Interviewer: The starting design is an antibody Fv against a DUF5348 domain-containing protein from Paenibacillus.

The target is: MKDKIKAALIKLEPELKRVAKLIEEGENDGIYDREDPDAQYLRSMFNVISEDLSKTRRYIRQLSAPLVAEETIYKRPDGRYGSRTSYYTSGAAIEYLFTDSWGDQVWVYSHIEHNGEDYYIVNNPKLSLEGLRVRVKRLPMWD

The starting design is: VH: EVQLQESGAELMKPGASVKISCKATGYIDEFNVIEWIKQRPGHSLEWIGEIDINNGKPYYNEKVKGKVTFTADASSNTAYMQLSSLTSEDSAVYYCARPDLEADYWGQGTTLTVSS VL: DIELTQSPATLSVTPGDSVSLSCRASQSVNKELHWYQQKSHESPRLLIKYATIRVSGIPSRFSGSGSGTDFTLSINSVETEDFGVYFCQQDGGLPLTFGGGTKLDIK

The two are predicted to dock like this:
């Protein structure tokens, strides 16, 4: 069942891309009459939908991207967290291994940010990044 | 294809200082770290530390603190390792390496001989 | 520091033999254990990354196994070009460390 869901999402991604491209072409081609309130409504709604499609496409690409490594990260001398081969910057996507108090583990997708003093994982800001297990995926170029 | 070219062999006297270079060419991405590795004859490899060429920030193995200084020139994509107060214990082949998810890239090695 | 202990120190074989080289870590490195080959007067060459993943261009007779503290490099049907020294290396913790090496000699 989970393999069927994943396959369906991967198959859907090109259609989401096609629709997002149509919305972009409409905006670039200036198809919306500035004097028509309903045209301005559609322009606004299409832009909102396009943002949600982009978010969904990012999730699908993250889900389906090939895994190339599992690594441990450490605080490097420049204050960034990273491994021998890479480091994370603000806004970077991260997949990390979370261990709950029962010892059960789950891979979690989130983003890393900086709060002025240190880096943190957005969905778990109190989690220590030192020695954290992460996995690295090769993402295709956006778009 | 990254290529790493090290400077040539060195013959030095005890107490002197020497600077070894490692020039990286080919495709270089945002992660631009050069590692330095020492190998004495008949011994294993010893990690000396690393430097990020882009920001010049070094990390040293605690065991070489005070012996080694890393510097870098981002414009020429070159890393440098200076060894000070040379002794016969510093006689070795010194490699630079660039870590990568696919395969590591290694320089050809610089042989340092310290003799009176 | 994470100590890597390789065994045996030397292994003498005839071409066509199959061999296994051991690397043991003093604490878990998960899968962050890599295998290198070094021939006389050459730089090390990465064979296996992350314990089990063969690097592109490395012959299929090389394989790696293990996780945690115990790791094995296997060479099926050794060829004359395979003789040299094999090192394991970990980057699960700093400083990076290498094993003492296993010399693979022709008998």
């Amino acid at each position: 069942m989970k393999d069927k869901i994943k396959a369906a999402l991967i198959k859907l991604e090109p259609e989401l891309k096609r629709v997002a491209k149509l919305i972009e072409e409409g905006e670039n081609d200036g198809i919306y009459d500035r004097e028509d309130p309903d045209a301005q409504y559609l322009r606004s709604m299409f832009n909102v939908i396009s943002e949600d499609l982009s978010k969904t496409r990012r999730y699908i690409r993250q889900l389906s991207a090939p895994l190339v490594a599992e690594e441990t990260i450490y605080k490097r001398p420049d204050g960034r967290y990273g491994s021998r081969t890479s480091y994370y910057t603000s806004g970077a996507a991260i997949e990390y291994l979370f261990t709950d108090s029962w010892g059960d583990q789950v891979w979690v997708y989130s983003h890393i940010e900086h709060n002025g003093e240190d880096y943190y994982i957005v969905n778990n800001p109190k989690l220590s990044l030192e020695g954290l297990r992460v996995r690295v995926k090769r993402l295709p170029m956006w778009d | 294809e990254v290529q790493l070219q090290e400077s040539g062999a060195e013959l030095m006297k005890p107490g002197a200082s020497v600077k070894i270079s490692c020039k990286a060419t080919g495709y270089i991405d945002e992660f631009n770290v050069i590692e330095w590795i020492k190998q004495r004859p008949g011994h294993s490899l010893e990690w000396i530390g690393e430097i990020d060429i882009n920001n010049g920030k070094p990390y040293y193995n605690e065991k070489v603190k005070g012996k080694v200084t890393f510097t870098a020139d981002a414009s020429s994509n070159t890393a440098y390792m200076q060894l000070s107060s040379l002794t016969s214990e510093d006689s070795a082949v010194y490699y630079c390496a660039r870590p990568d998810l696919e395969a590591d890239y290694w320089g050809q090695g610089t042989t340092l001989t310290v003799s009176s | 520091d994470i100590e890597l202990t390789q065994s045996p120190a030397t292994l003498s074989v005839t071409p066509g033999d199959s061999v296994s080289l051991s690397c043991r870590a003093s604490q878990s490195v998960n899968k962050e254990l890599h295998w290198y080959q070094q021939k006389s007067h050459e730089s090390p060459r990465l064979l296996i990354k992350y314990a089990t993943i063969r690097v592109s261009g490395i012959p299929s007779r090389f394989s790696g196994s293990g996780s945690g503290t115990d790791f094995t490099l296997s060479i099926n049907s050794v060829e004359t070009e395979d003789f040299g020294v094999y090192f394991c290396q970990q980057d699960g913790g700093l400083p990076l460390t290498f094993g003492g090496g296993t010399k693979l000699d022709i008998k």

How does it sit?

Designer: Every structure and binding effect here is computed rather than measured, and numbering runs sequentially along each chain. Target R84 forms salt bridges with heavy-chain E35 and D104, and lies against heavy-chain P99 and light-chain D91 and L96. Heavy-chain F31 covers target R84 through Y87, while light-chain E32 and Y50 meet the strand around target E71.

Interviewer: What is the binding consequence of heavy-chain Y59V with light-chain N30Y?

Designer: Greatly reduced predicted binding. Heavy-chain Y59 originally rests on target P77, and light-chain N30 on target R133. The variant has no reliable modelled placement, and this round cannot separate the two mutations.

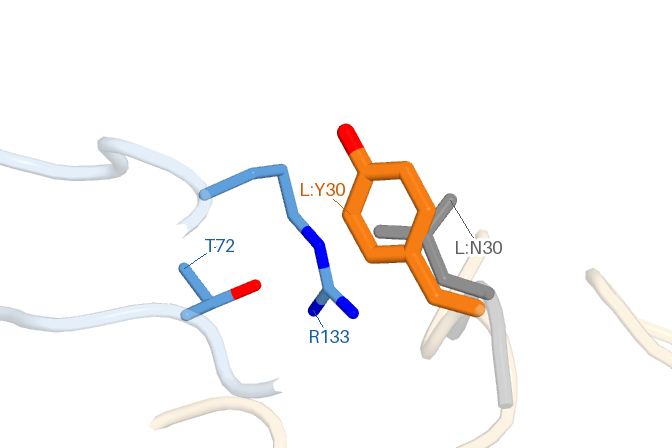
Light-chain N30Y is shown with the old side chain gray, the new one orange, and target T72 and R133 blue. Only one of the repeated predictions is pictured each time, with dashes for its possible hydrogen bonds; a bond that most other predictions lack is treated as absent in the text.

Interviewer: Does heavy-chain N55F reduce affinity?

Designer: Yes, predicted affinity falls sharply. The asparagine hydrogen-bonds to target D78, which phenylalanine's side chain cannot do. That may explain the loss, though the new arrangement is uncertain.

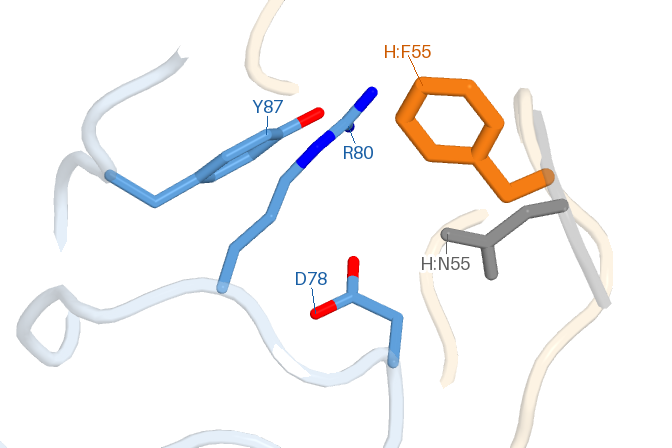
Heavy-chain N55F is shown with target D78, R80 and Y87.

Interviewer: Is binding lost with heavy-chain K57A?

Designer: Yes, predicted binding declines. The lysine only grazes target D78, and the alanine variant cannot be placed reliably, so the contacts explain little.

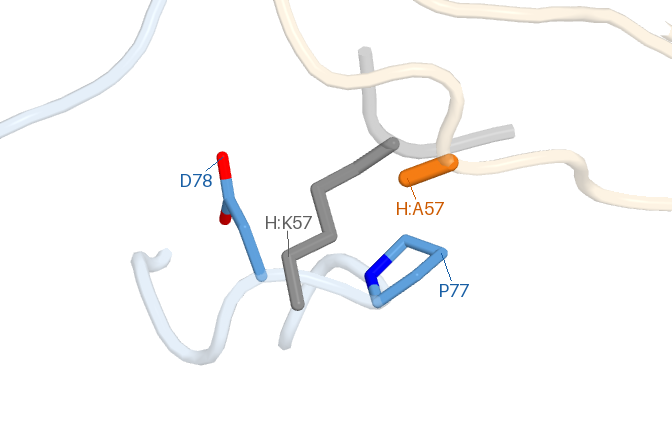
Heavy-chain K57A is shown with target P77 and D78.

Interviewer: Tell me whether light-chain N30V affects binding.

Designer: It seems to: modelled binding weakens greatly, leaving no trustworthy structure. Asparagine lies against target R133, and its polar amide may suit that charged neighbour better than a branched hydrocarbon does.

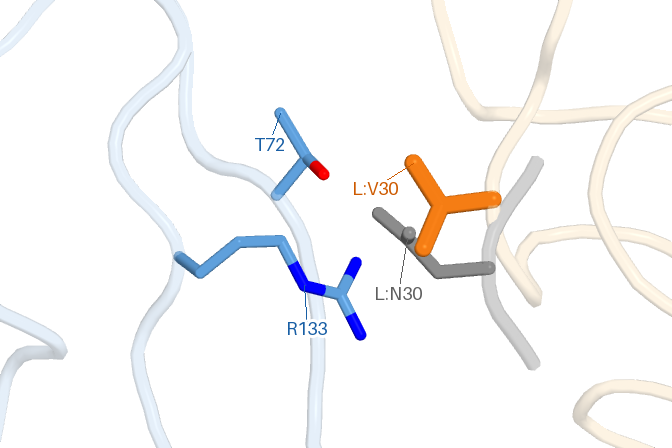
Light-chain N30V is shown with target T72 and R133.

Interviewer: Is light-chain D91S likely to strengthen binding?

Designer: Yes, that is the prediction, and it enters the working design. In CDR-L3, aspartate presses against target R84, whereas serine only brushes it. Heavy-chain E30 and D52 gain salt bridges to target R80, and heavy-chain D52 replaces E30 in hydrogen bonding to target Y87, though heavy-chain E35 loses its packing against target R84. The smaller residue may let the interface settle differently.

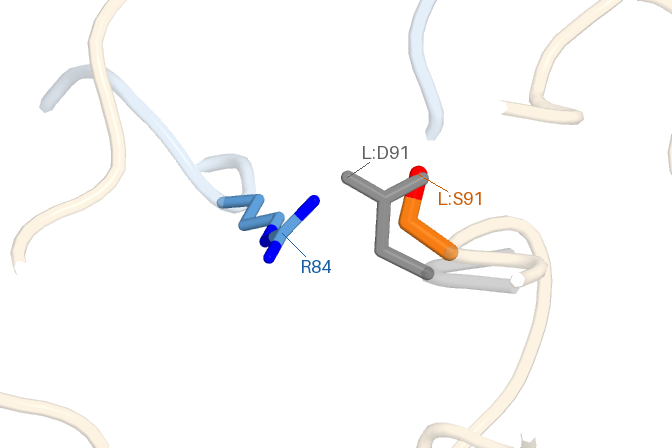
Light-chain D91S is shown with target R84.

Interviewer: Suppose heavy-chain L101F is introduced. What happens?

Designer: Binding is expected to weaken greatly. This CDR-H3 leucine sits against target T85. A rigid ring may not fit there, but the variant's geometry is too uncertain to tell.

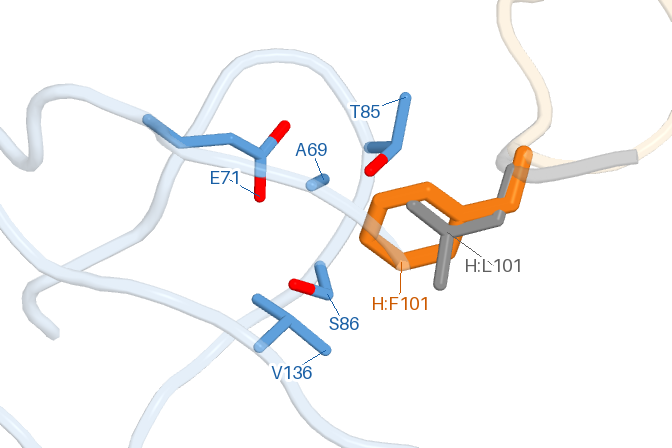
Heavy-chain L101F is shown with target A69, E71, T85, S86 and V136.

Interviewer: Summarise the consequence of light-chain L96Y.

Designer: Enhanced predicted binding, so the working design keeps it. Both residues lie against target R84. Aromatic rings often pair well with arginine's flat, charged end, which plausibly makes tyrosine the better partner.

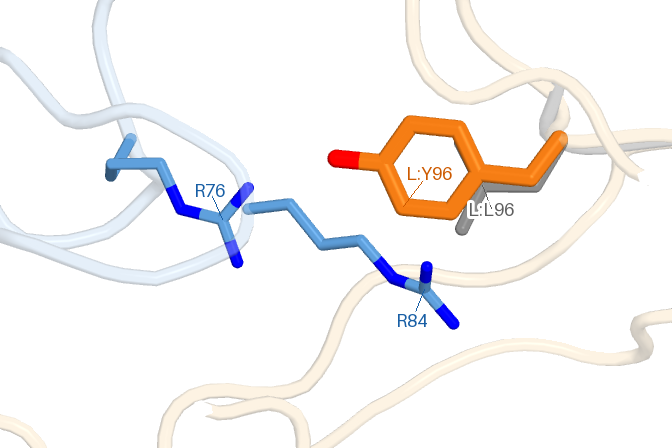
Light-chain L96Y is shown with target R76 and R84.

Interviewer: Does heavy-chain F31L reduce affinity?

Designer: Yes, computed affinity decreases. Phenylalanine spans target R84, T85, S86 and Y87, while leucine reaches only T85 and Y87. The links from heavy-chain E30 to target R80 and heavy-chain D52 to target Y87 also go. A salt bridge gained between heavy-chain D104 and target R84 apparently cannot compensate.

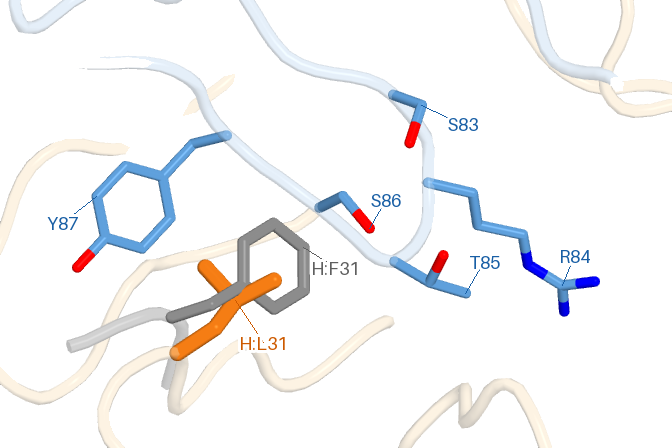
Heavy-chain F31L is shown with target S83 through Y87.

Interviewer: Is binding lost with heavy-chain F31V?

Designer: Yes, predicted binding declines steeply. Valine retains only target Y87, and the same heavy-chain E30 and D52 links disappear. The shorter the side chain, it seems, the less of this loop it covers.

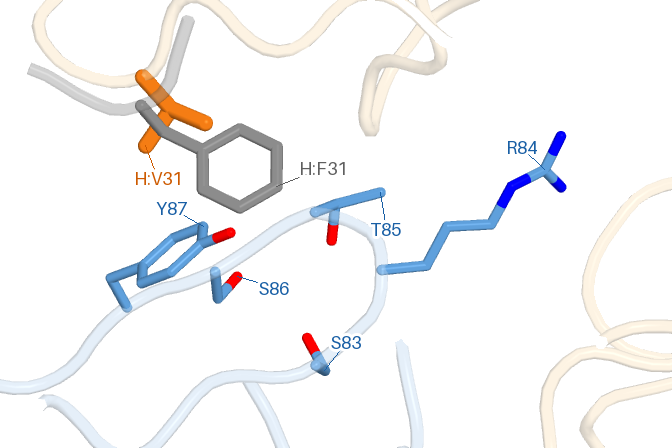
Heavy-chain F31V is shown with target S83 through Y87.

Interviewer: Tell me whether heavy-chain F31Y and K57R together affect binding.

Designer: They seem to: predicted binding weakens greatly. Tyrosine keeps the ring's contacts and adds a hydrogen bond to the backbone of target R84, while arginine settles against target D78. These contacts don't explain the drop, and neither mutation can be blamed alone.

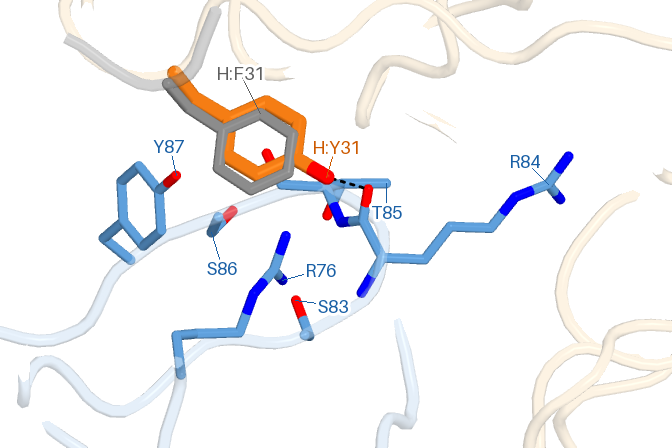
Heavy-chain F31Y is shown with target R76 and S83 through Y87.

Interviewer: Are light-chain N30G and Y96L together likely to strengthen binding?

Designer: No, they are predicted to weaken it greatly, with no dependable bound structure. Glycine removes a side chain that now hydrogen-bonds to target R133, and leucine undoes the favorable ring beside target R84. Both may contribute.

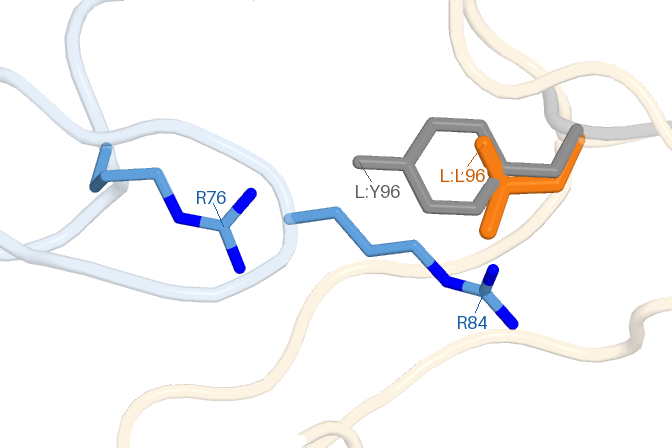
Light-chain Y96L is laid onto the earlier design's pose, with target R76 and R84.

Interviewer: Suppose light-chain Y50F and G92T are introduced. What happens?

Designer: Binding is expected to improve, and both join the working design. Phenylalanine stays against target A69 and E71 but loses the hydrogen bond to E71. Threonine skims target T72 and Y74, without glycine's backbone hydrogen bond to Y74. The benefit may be indirect: heavy-chain F31 reaches target R76, and heavy-chain K57 rests on target P77 and D78. Heavy-chain D52 also escapes the like charge of target D78, although it loses its bridge to target R80. This round alone cannot divide the credit.

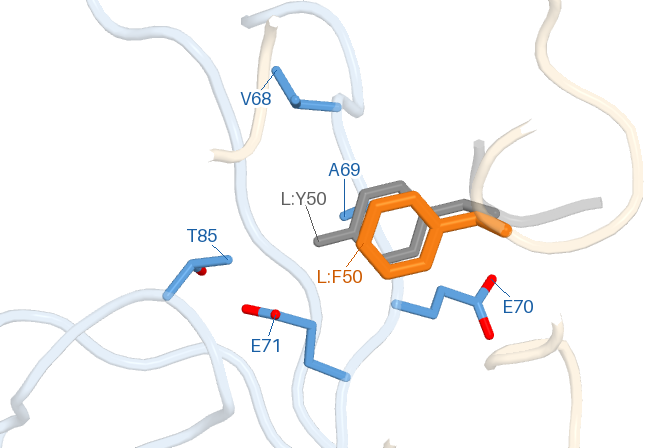
Light-chain Y50F is shown with target V68 through E71 and T85.

Interviewer: Summarise the consequence of heavy-chain P99A.

Designer: Greatly reduced predicted binding, without a credible placement. Proline lies against target R84, and its ring may also hold CDR-H3 in a shape that alanine cannot maintain.

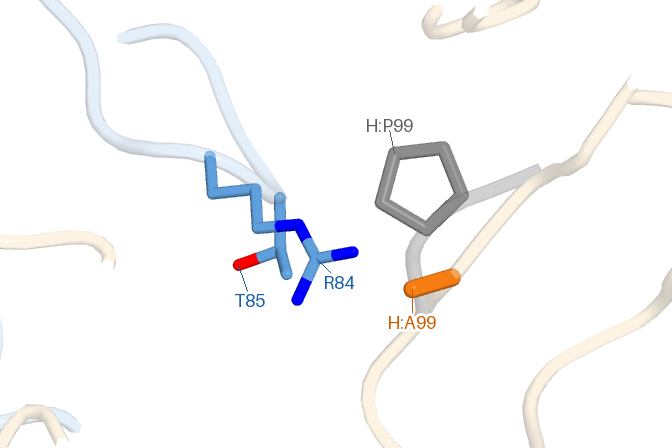
Heavy-chain P99A is laid onto the earlier design's pose, with target R84 and T85.

Interviewer: Does heavy-chain F31L reduce affinity in the present working design?

Designer: Yes, modelled affinity decreases again. Leucine keeps target T85, S86 and Y87 but misses R76 and R84, and light-chain Y96 loses a hydrogen bond to target R76. The ring's reach again seems to matter.

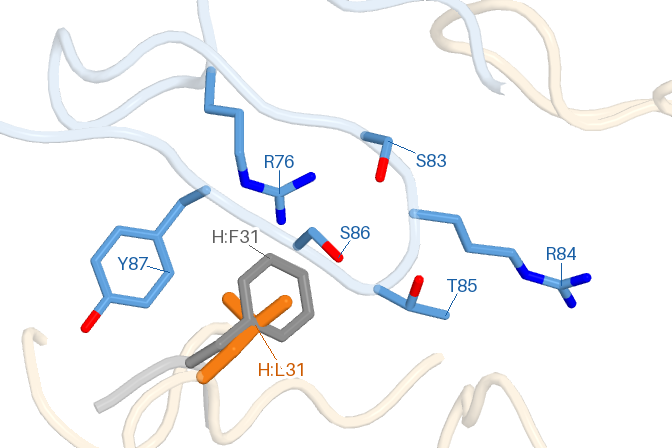
Heavy-chain F31L is shown with target R76 and S83 through Y87.

Interviewer: Is binding lost with light-chain E32D?

Designer: No, it is predicted to be preserved. Aspartate keeps the hydrogen bonding to target T72, avoids the like charge of target E71 and gains a salt bridge to target R133. However, it gives up glutamate's close fit against target E71 and T72. These changes may cancel, and the working design retains glutamate.

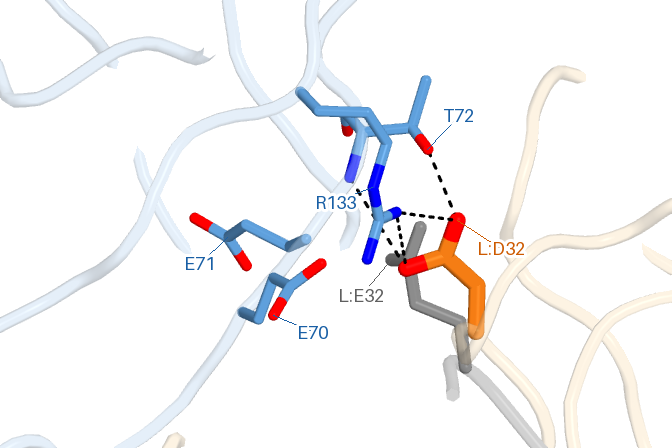
Light-chain E32D is shown with target E70, E71, T72 and R133.

Interviewer: Tell me whether light-chain F50Y affects binding.

Designer: It doesn't appear to in the predictions, so phenylalanine stays. The hydrogen bond to target E71 returns, and light-chain K31 gains a salt bridge to target E70, without clear benefit. Since the hydroxyl matters so little, light-chain G92T probably accounts for the earlier paired gain.

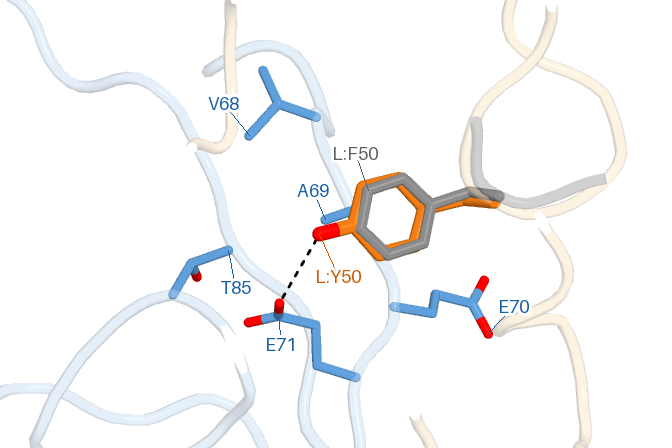
Light-chain F50Y is shown with target V68 through E71 and T85.

Interviewer: Which design comes out best overall?

Designer: The one carrying light-chain Y50F, D91S, G92T and L96Y. Its predicted binding is far better than the starting design's, with moderate confidence in the modelled interface.

Its sequence is: VH: EVQLQESGAELMKPGASVKISCKATGYIDEFNVIEWIKQRPGHSLEWIGEIDINNGKPYYNEKVKGKVTFTADASSNTAYMQLSSLTSEDSAVYYCARPDLEADYWGQGTTLTVSS VL: DIELTQSPATLSVTPGDSVSLSCRASQSVNKELHWYQQKSHESPRLLIKFATIRVSGIPSRFSGSGSGTDFTLSINSVETEDFGVYFCQQSTGLPYTFGGGTKLDIK

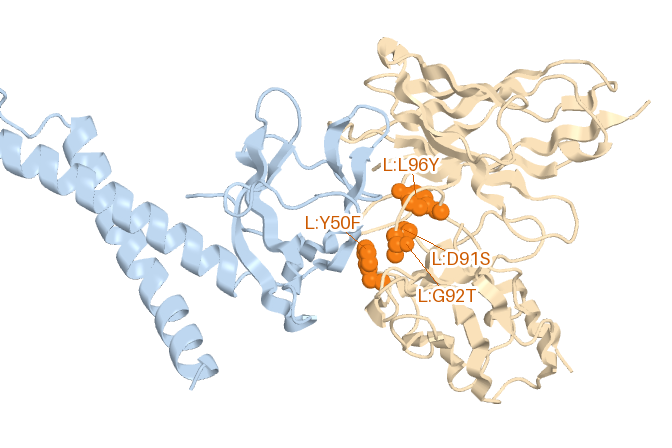
The whole final complex shows the target pale blue and the binder pale orange, with side chains that differ from the start as orange spheres.

Interviewer: What does this target want from a binder?

Designer: The predictions favor enclosing target R84 with heavy-chain F31 and P99, an aromatic light-chain Y96 and a small, neutral light-chain S91. Heavy-chain E35 supplies its countercharge, while heavy-chain E30, E50 and E102 pair with target R80, R76 and R138, although no round tests those acids.

Around that centre, they favor asparagine at heavy-chain 55 and light-chain 30, lysine at heavy-chain 57, leucine at heavy-chain 101 and probably threonine at light-chain 92. Light-chain 50 accepts phenylalanine or tyrosine, and light-chain 32 either acid.

They argue against shrinking heavy-chain F31, trading heavy-chain P99 for alanine, putting a ring at heavy-chain 101 or making those asparagines hydrophobic. An added hydrogen bond alone is no assurance of better predicted binding.